# Nanobody mutations against a LuxR family regulator

The target is a LuxR family transcriptional regulator from Chitinophagaceae.

Target sequence, possibly a single domain: MQTTATNRIETSLSSLSPREVEILYWIAEGKGSKEIAATLHLSVHTVQKHTKNIYRKLDVHNKIEALNKTKWLIASLYRNRN

Starting nanobody, numbered sequentially rather than by an antibody scheme: QVKLQESGGGLVQPGGSLRLSCASSVPDFSRAVMGWYRQAPGKQRELVAGINRNGSPKYADSVKGRFTISRDDAKNTVFLQMNSLTTEDTAVYYCNAYVLSDNRITEYWGQGTQVTVSS

Co-folded model of the target and the binder:
Amino acid sequence: MQTTATNRIETSLSSLSPREVEILYWIAEGKGSKEIAATLHLSVHTVQKHTKNIYRKLDVHNKIEALNKTKWLIASLYRNRN
Amino acid sequence: QVKLQESGGGLVQPGGSLRLSCASSVPDFSRAVMGWYRQAPGKQRELVAGINRNGSPKYADSVKGRFTISRDDAKNTVFLQMNSLTTEDTAVYYCNAYVLSDNRITEYWGQGTQVTVSS
């Protein structure tokens, strides 16, 4: 049973799962839930569920906040290859 | 098969220092984003520090200025130098890797090493 106090005991960024990081990458590339679902071979409902989990884990309320908090990680995995 | 193995934990007094090491045999280490997480009893696992191939680090606010992450690519090893330790740093410290290969991310965890800061 999850309590309403869960947010008070989460003091820092939780580890994102591999699938959550993949979804964040495509969000950063400007894809919507339907396009992400097609790209990752998931249902739209599954993408939306992962997105809600990402926002909860990051303690954010929208895409812009989520991307700001994760830009170092996304760049490190997908862009910083020199 | 252990892909990440931490060492260097132990008991230290407040104000002291420790150096953690993580020996890696993950595939595609050169593509890995390496990190240290910690978990105190009753708390969620939290990011402490991360480092990419270029040596660019990321730190939790609570450890900035006290901890330094580094990597030695010749030895496939990641380090965490921890200075000015306080009792609030007491936790199990885990090495982590995210590896991107074939457009999929794989995550690896070590078994953890205990750090105890106590008088």

All structures and outcomes are computed, not measured, with each mutation judged by its predicted effect on the interface.

## Trial 1: I105W

I105W comes out far behind the starting design in the prediction. The binder's Ile105, in CDR3, rests against target Pro18, Val21, Glu22 and Tyr78, and its backbone hydrogen-bonds to Glu22. With tryptophan there, no reliable complex emerges, probably because the indole is too bulky for this helical patch. The starting sequence remains the working design.

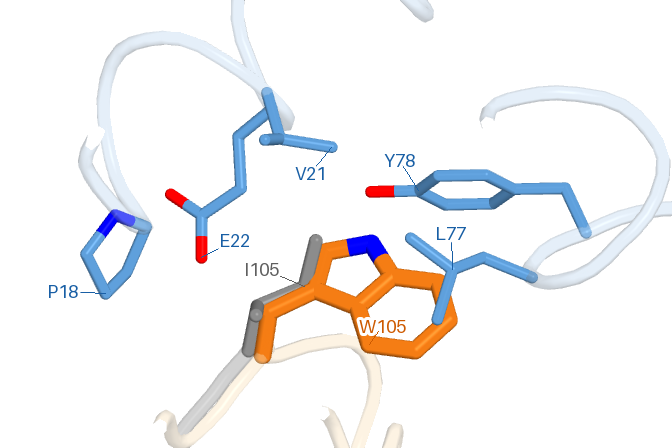
I105W on the earlier pose, with the old side chain gray, the new one orange, and target Pro18, Val21, Glu22, Leu77 and Tyr78 blue. Dashes in these pictures mark polar contacts in a single prediction; the description keeps to bonds found in a majority of the models.

## Trial 2: G50P + N52T

The prediction puts G50P + N52T, both in CDR2, behind the working design. Pro50 packs against target Trp72, which glycine only grazed. Thr52 still touches target Ser76 but lacks the hydrogen bond that asparagine made. The pose shifts, and the binder's Val33 loses Trp72. These losses may outweigh the new packing, and the pair is dropped.

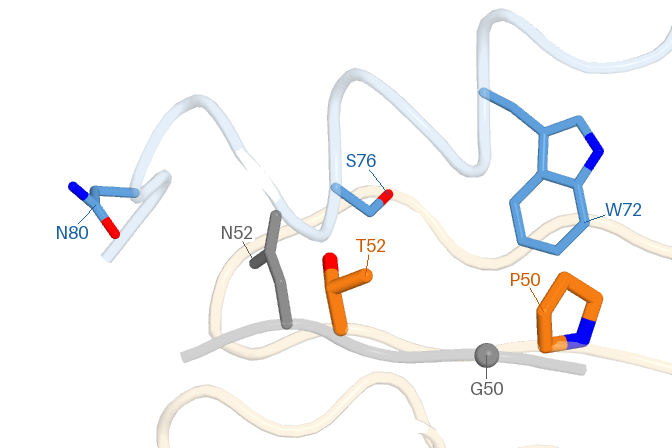
G50P + N52T beside target Trp72, Ser76 and Asn80.

## Trial 3: I105V

I105V comes out ahead in the prediction and becomes the working design. Valine keeps the packing against target Pro18, Val21 and Glu22 and the backbone hydrogen bond to Glu22, while giving up Tyr78 in this model. Since tryptophan fares so poorly here, a compact branched side chain may simply let CDR3 settle more easily.

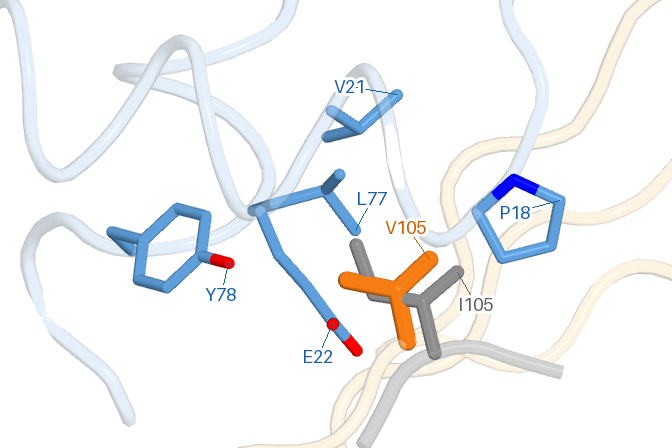
I105V with target Pro18, Val21, Glu22, Leu77 and Tyr78.

## Trial 4: S56R + K58Q

With S56R + K58Q, the design falls far behind in the prediction. The pose shifts, yet both CDR2 positions keep their relationship to target Trp72: Arg56 skims it as serine did, and Gln58 lies against it as lysine did. The contacts do not explain so large a drop. Neither mutation is kept.

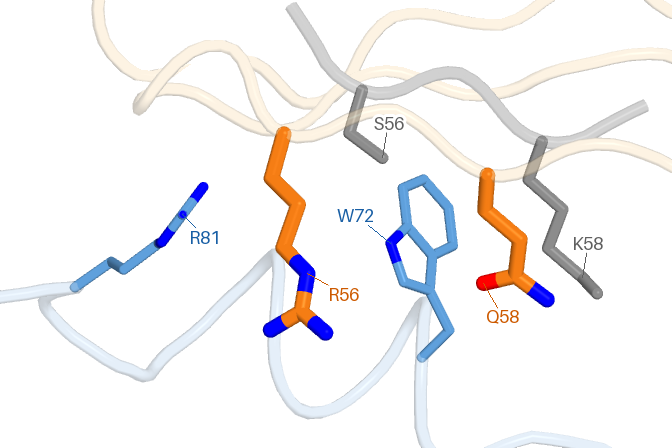
S56R + K58Q near target Trp72 and Arg81.

## Trial 5: G50Y + V105I

G50Y + V105I also lands far behind in the prediction. No dependable pose remains. Restoring Ile105 makes this the starting sequence plus G50Y, and the start does dock, which points to the tyrosine for the lost pose. Its ring may crowd target Trp72, where glycine leaves room. The binder keeps Gly50 and Val105.

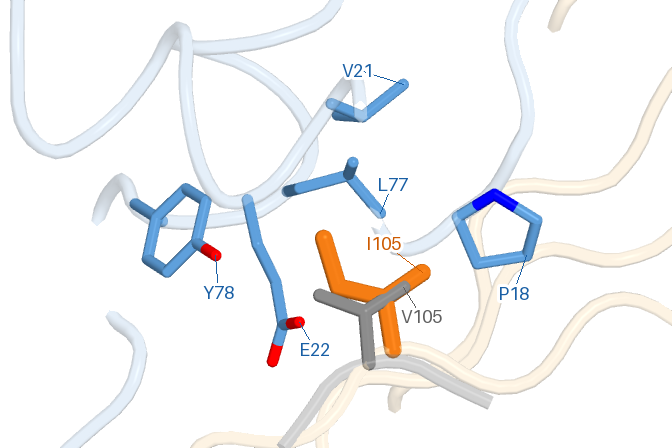
V105I with target Pro18, Val21, Glu22, Leu77 and Tyr78.

## Trial 6: V33I + Y98F

The prediction leaves V33I + Y98F far behind the working design. The binder's Val33, in CDR1, packs against target Trp72, Ser76 and Leu77. Its Tyr98, in CDR3, lies on target Val21, Leu73 and Leu77 and hydrogen-bonds to the Leu16 backbone. The variant enlarges the first side chain, removes the hydroxyl from the second, and cannot be placed with confidence. Either change could be responsible, and both are discarded.

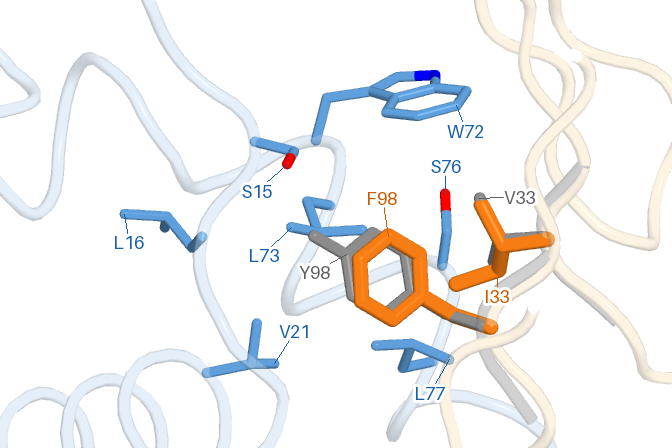
V33I + Y98F on the earlier pose, with target residues including Leu16, Val21, Trp72, Leu73 and Leu77.

## Trial 7: V33I

On its own, V33I comes out far behind in the prediction. The complex is again unresolved, suggesting that valine's place against target Trp72, Ser76 and Leu77 has no room for an extra carbon. This mutation is enough to account for the previous result, which leaves the effect of Y98F unknown. Val33 stays.

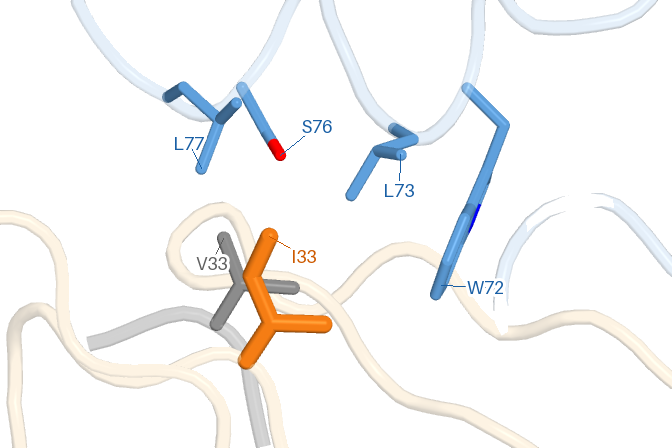
V33I against target Trp72, Leu73, Ser76 and Leu77.

## Trial 8: N103D

N103D finishes behind the working design in the prediction. In CDR3, Asn103 only brushes target Glu22, whereas aspartate forms a salt bridge with target Arg81 in a shifted pose. An exposed ion pair can be worth little, and this one may not repay the rearrangement. The asparagine is retained.

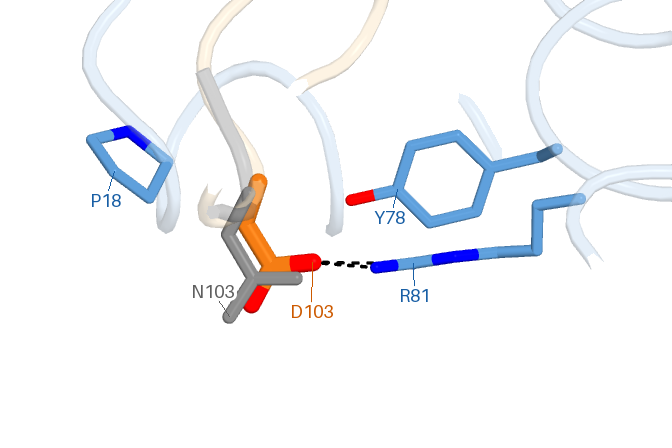
N103D with target Pro18, Tyr78 and Arg81, the old binder laid onto the new pose.

## Trial 9: N54G + T106S

N54G + T106S moves ahead in the prediction, and both mutations enter the working design. Position 54, in CDR2, has no consistent target contact before or after, and position 106, in CDR3, loses its faint touch on target Pro18. The pose shifts, and the binder's Glu107 gains a hydrogen bond to target Ser14. The benefit looks indirect, perhaps through loop shape, and cannot be assigned to either mutation.

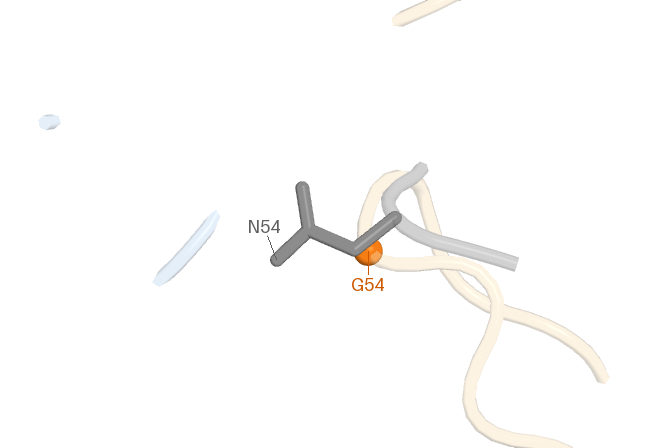
N54G, with the old binder laid onto the new pose and no target residue close enough to draw.

## Trial 10: G50L + L100P

Against the new working design, G50L + L100P comes out far behind in the prediction. The binder adopts a different pose, with Leu50 packed against target Trp72. In CDR3, Leu100 had covered target Leu77, Tyr78 and Arg81, but proline reaches only Leu77. Lost coverage, a constrained backbone or crowding at position 50 could each contribute, and the pair is set aside.

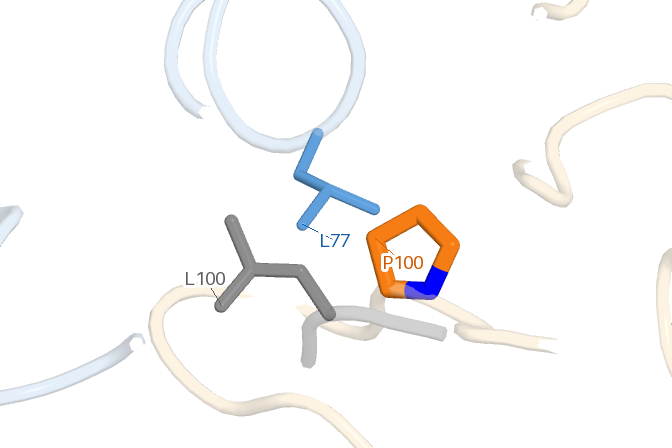
L100P beside target Leu77, the old binder laid onto the new pose.

## Trial 11: S56G + L100Y

S56G + L100Y ends up behind in the prediction. Gly56 stays marginal to target Trp72, and Tyr100 keeps leucine's contacts with target Leu77, Tyr78 and Arg81. The losses lie elsewhere: the binder's Arg31 and Asn103 give up hydrogen bonds to target Asn80 and Tyr78, respectively, and its Asn52 stops packing on Ser76. The larger ring may disturb its neighbours, though the glycine could also matter. The working design is unchanged.

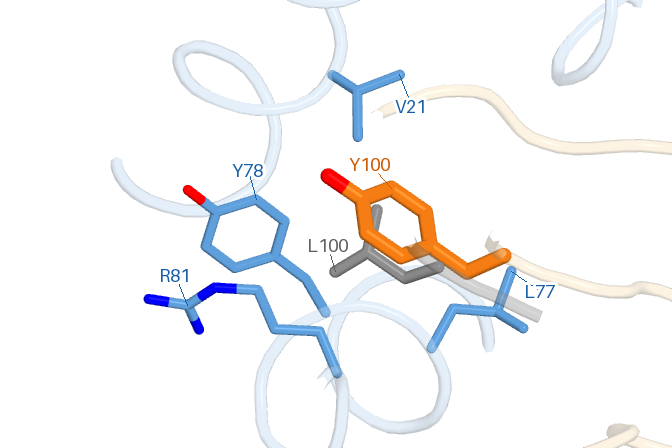
L100Y with target Val21, Leu77, Tyr78 and Arg81.

## Trial 12: S56Y + L100I

For S56Y + L100I, the predicted result is far behind the working design. No credible pose is found. Tyrosine adds bulk where serine just reaches target Trp72, and isoleucine moves the branch point of the side chain that covers target Leu77, Tyr78 and Arg81. Either could spoil the fit, so Ser56 and Leu100 remain.

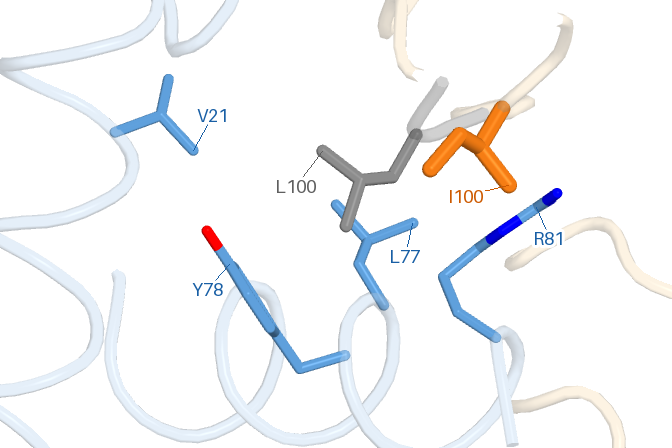
L100I on the earlier pose, with target Val21, Leu77, Tyr78 and Arg81.

## Trial 13: A32Y

A32Y drops far behind in the prediction. The binder's Ala32, in CDR1, has only a glancing contact with target Asn80, yet the variant has no well-defined pose. That contact explains little, although a large ring might reshape the loop and displace the neighbouring Val33. Alanine is kept.

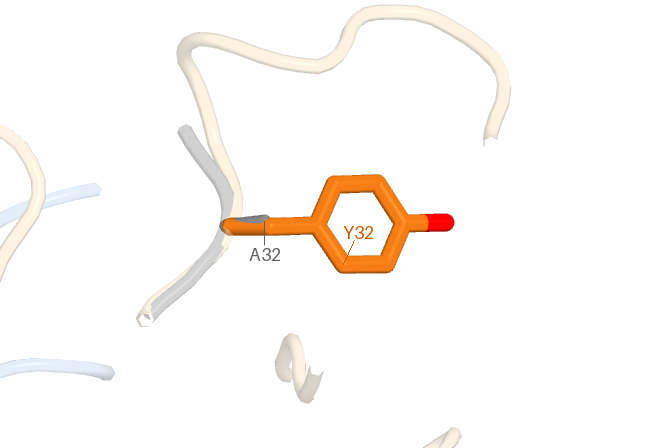
A32Y on the earlier pose, with no target residue close enough to draw.

## Trial 14: R31T + N52L

The prediction places R31T + N52L far behind. In the working design, Arg31 of CDR1 hydrogen-bonds with target Asn80, and Asn52 of CDR2 packs against target Trp72 and Ser76. Threonine lacks arginine's reach, leucine lacks asparagine's polar amide, and together they leave the docking uncertain. Their effects cannot be separated, and neither goes forward.

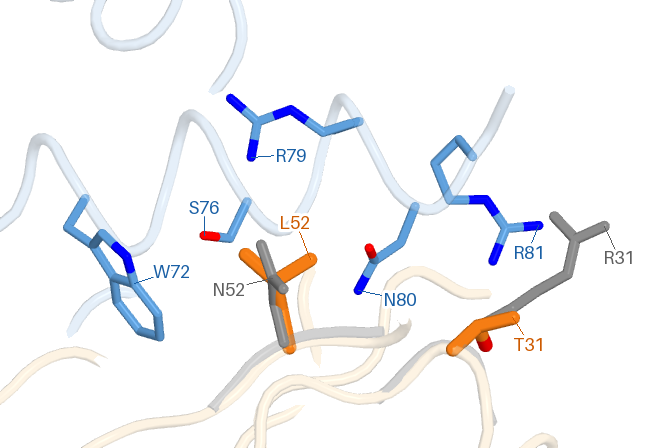
R31T + N52L on the earlier pose, with target residues including Trp72, Ser76, Asn80 and Arg81.

## Trial 15: D102N + N103G

D102N + N103G, both in CDR3, comes out far behind in the prediction. Position 102 loses its light touch on target Pro18. Asn103 now packs on Pro18 and hydrogen-bonds to target Tyr78 in the working design, but glycine only grazes target Glu22, Trp26 and Leu40.

As the pose shifts, the binder's Val105 regains contact with Glu22, while its Arg31, Leu100 and Arg104 lose contacts with target Asn80, Arg81 and Pro18, respectively. The original pair may help hold the loop in place, and it stays.

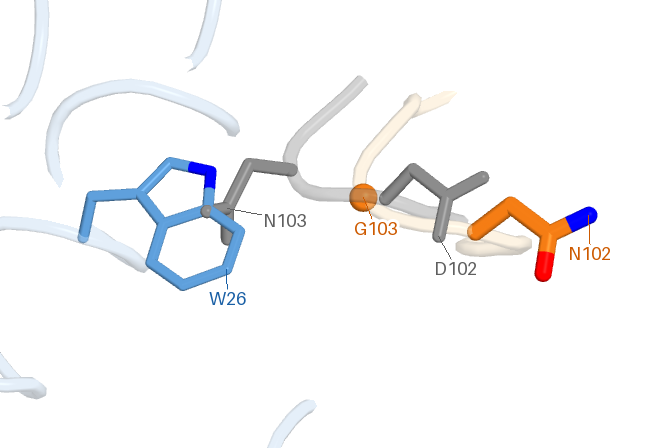
D102N + N103G with target Trp26, the old binder laid onto the new pose.

## Trial 16: V33A + I51L

With V33A + I51L, the binder trails far behind in the prediction. It no longer docks convincingly. Val33 by now packs against target Trp72, Leu73, Ser76 and Leu77, while Ile51 of CDR2 hardly meets Trp72. Alanine may leave a gap, which together with V33I would suggest a narrow size preference, but I51L could also disturb CDR2. Both are dropped.

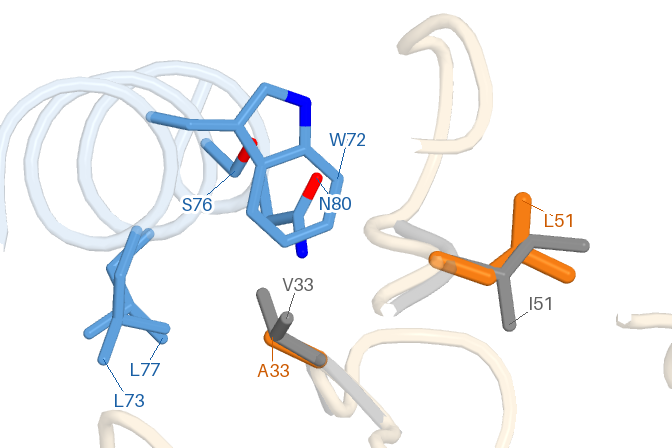
V33A + I51L on the earlier pose, with target Trp72, Leu73, Ser76, Leu77 and Asn80.

## Trial 17: G50N + S56R

G50N + S56R comes out behind in the prediction and is not kept. Asn50 gains packing against target Trp72, while Arg56, like serine, remains at its fringe. The contacts show no obvious penalty. Proline, leucine and asparagine at position 50 all reach Trp72 in designs that fall behind, though always alongside another mutation.

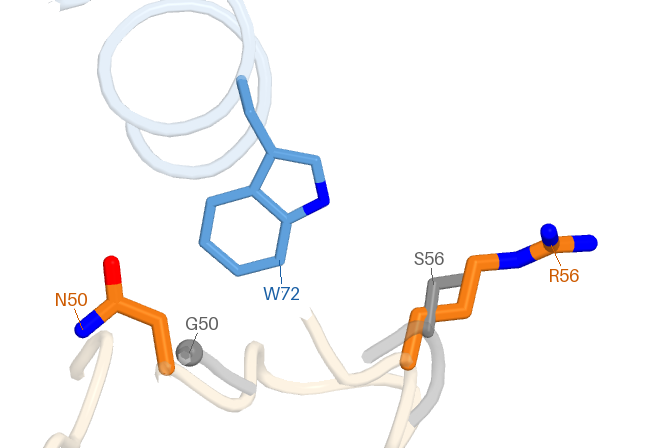
G50N + S56R beside target Trp72.

## Trial 18: P57T + E107Q

The prediction puts P57T + E107Q ahead, and the pair joins the working design. Position 57, in CDR2, stays peripheral to target Trp72. In CDR3, Glu107 had hydrogen-bonded to target Ser12 and Ser14, whereas Gln107 bonds to the Leu16 backbone and packs on Pro18. Glutamine's amide can donate a hydrogen bond as well as accept one, which may suit this exposed backbone.

The pose shifts, bringing binder framework residues Tyr37, Gln44 and Glu46 against target Ser15, Ser14 and Ser12, respectively. The binder's Arg31 and Arg53 lose hydrogen bonds to target Asn80, and its Val33 leaves Leu73. Removing the proline may also contribute, so the credit belongs to the pair.

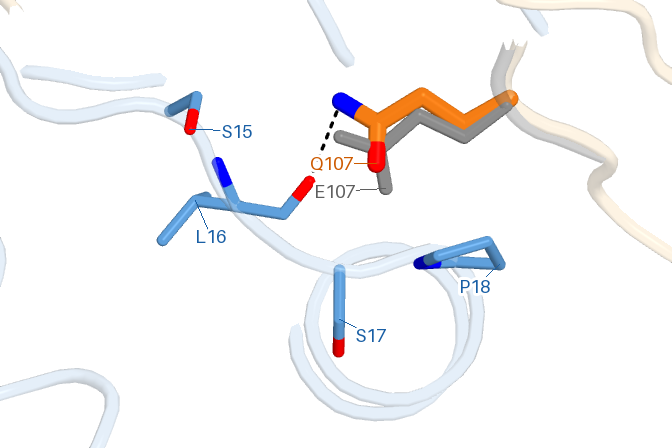
E107Q with target Ser15, Leu16, Ser17 and Pro18, the old binder laid onto the new pose.

## The final design and what the target favors

The best design carries N54G + P57T + I105V + T106S + E107Q. It comes out far ahead of the start in the prediction, with a confidently modelled interface.

Final sequence: QVKLQESGGGLVQPGGSLRLSCASSVPDFSRAVMGWYRQAPGKQRELVAGINRGGSTKYADSVKGRFTISRDDAKNTVFLQMNSLTTEDTAVYYCNAYVLSDNRVSQYWGQGTQVTVSS

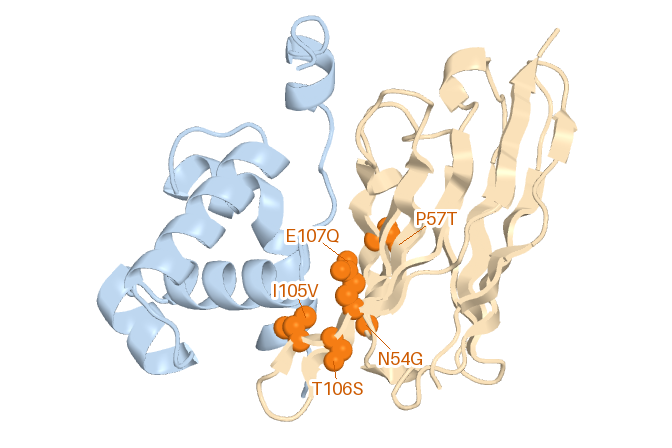
The final complex, with the target pale blue, the binder pale orange and the side chains that differ from the start as orange spheres.

The predictions favor closely fitted nonpolar side chains on the target's helices. The binder's Val33 sits against Trp72, Ser76 and Leu77, and its Leu100 covers Leu77, Tyr78 and Arg81. Its Tyr98 combines ring packing on Val21, Leu73 and Leu77 with a hydrogen bond to the Leu16 backbone. At binder position 105, valine is preferred over isoleucine and tryptophan. In the final model it touches target Pro18, Val21, Glu22 and Tyr78 and makes a backbone hydrogen bond to Glu22.

Around target Trp72, the favored CDR2 keeps Gly50 small, uses Asn52 and Ser56 to hydrogen-bond to Ser76 and Trp72, respectively, and lays Lys58 against the ring. The target's loop from Ser12 to Leu16 is met largely by polar partners: binder Gln107 bonds to the Leu16 backbone, Gln44 to Ser14, and the Leu47 backbone to that of Leu13, while Tyr37 and Trp109 pack on Ser15. The binder's Arg104 forms a salt bridge with target Glu22, though it also lies near the like-charged Arg19.

The predictions argue against extra bulk at binder positions 32, 33 and 105 and against aspartate at 103. With less certainty, since those mutations come in pairs, they also disfavor replacing Gly50, Asn52, Ser56 or Leu100. A new contact alone is a poor guide here, and the predicted gains come from modest substitutions that leave Val33, Tyr98 and Leu100 in place.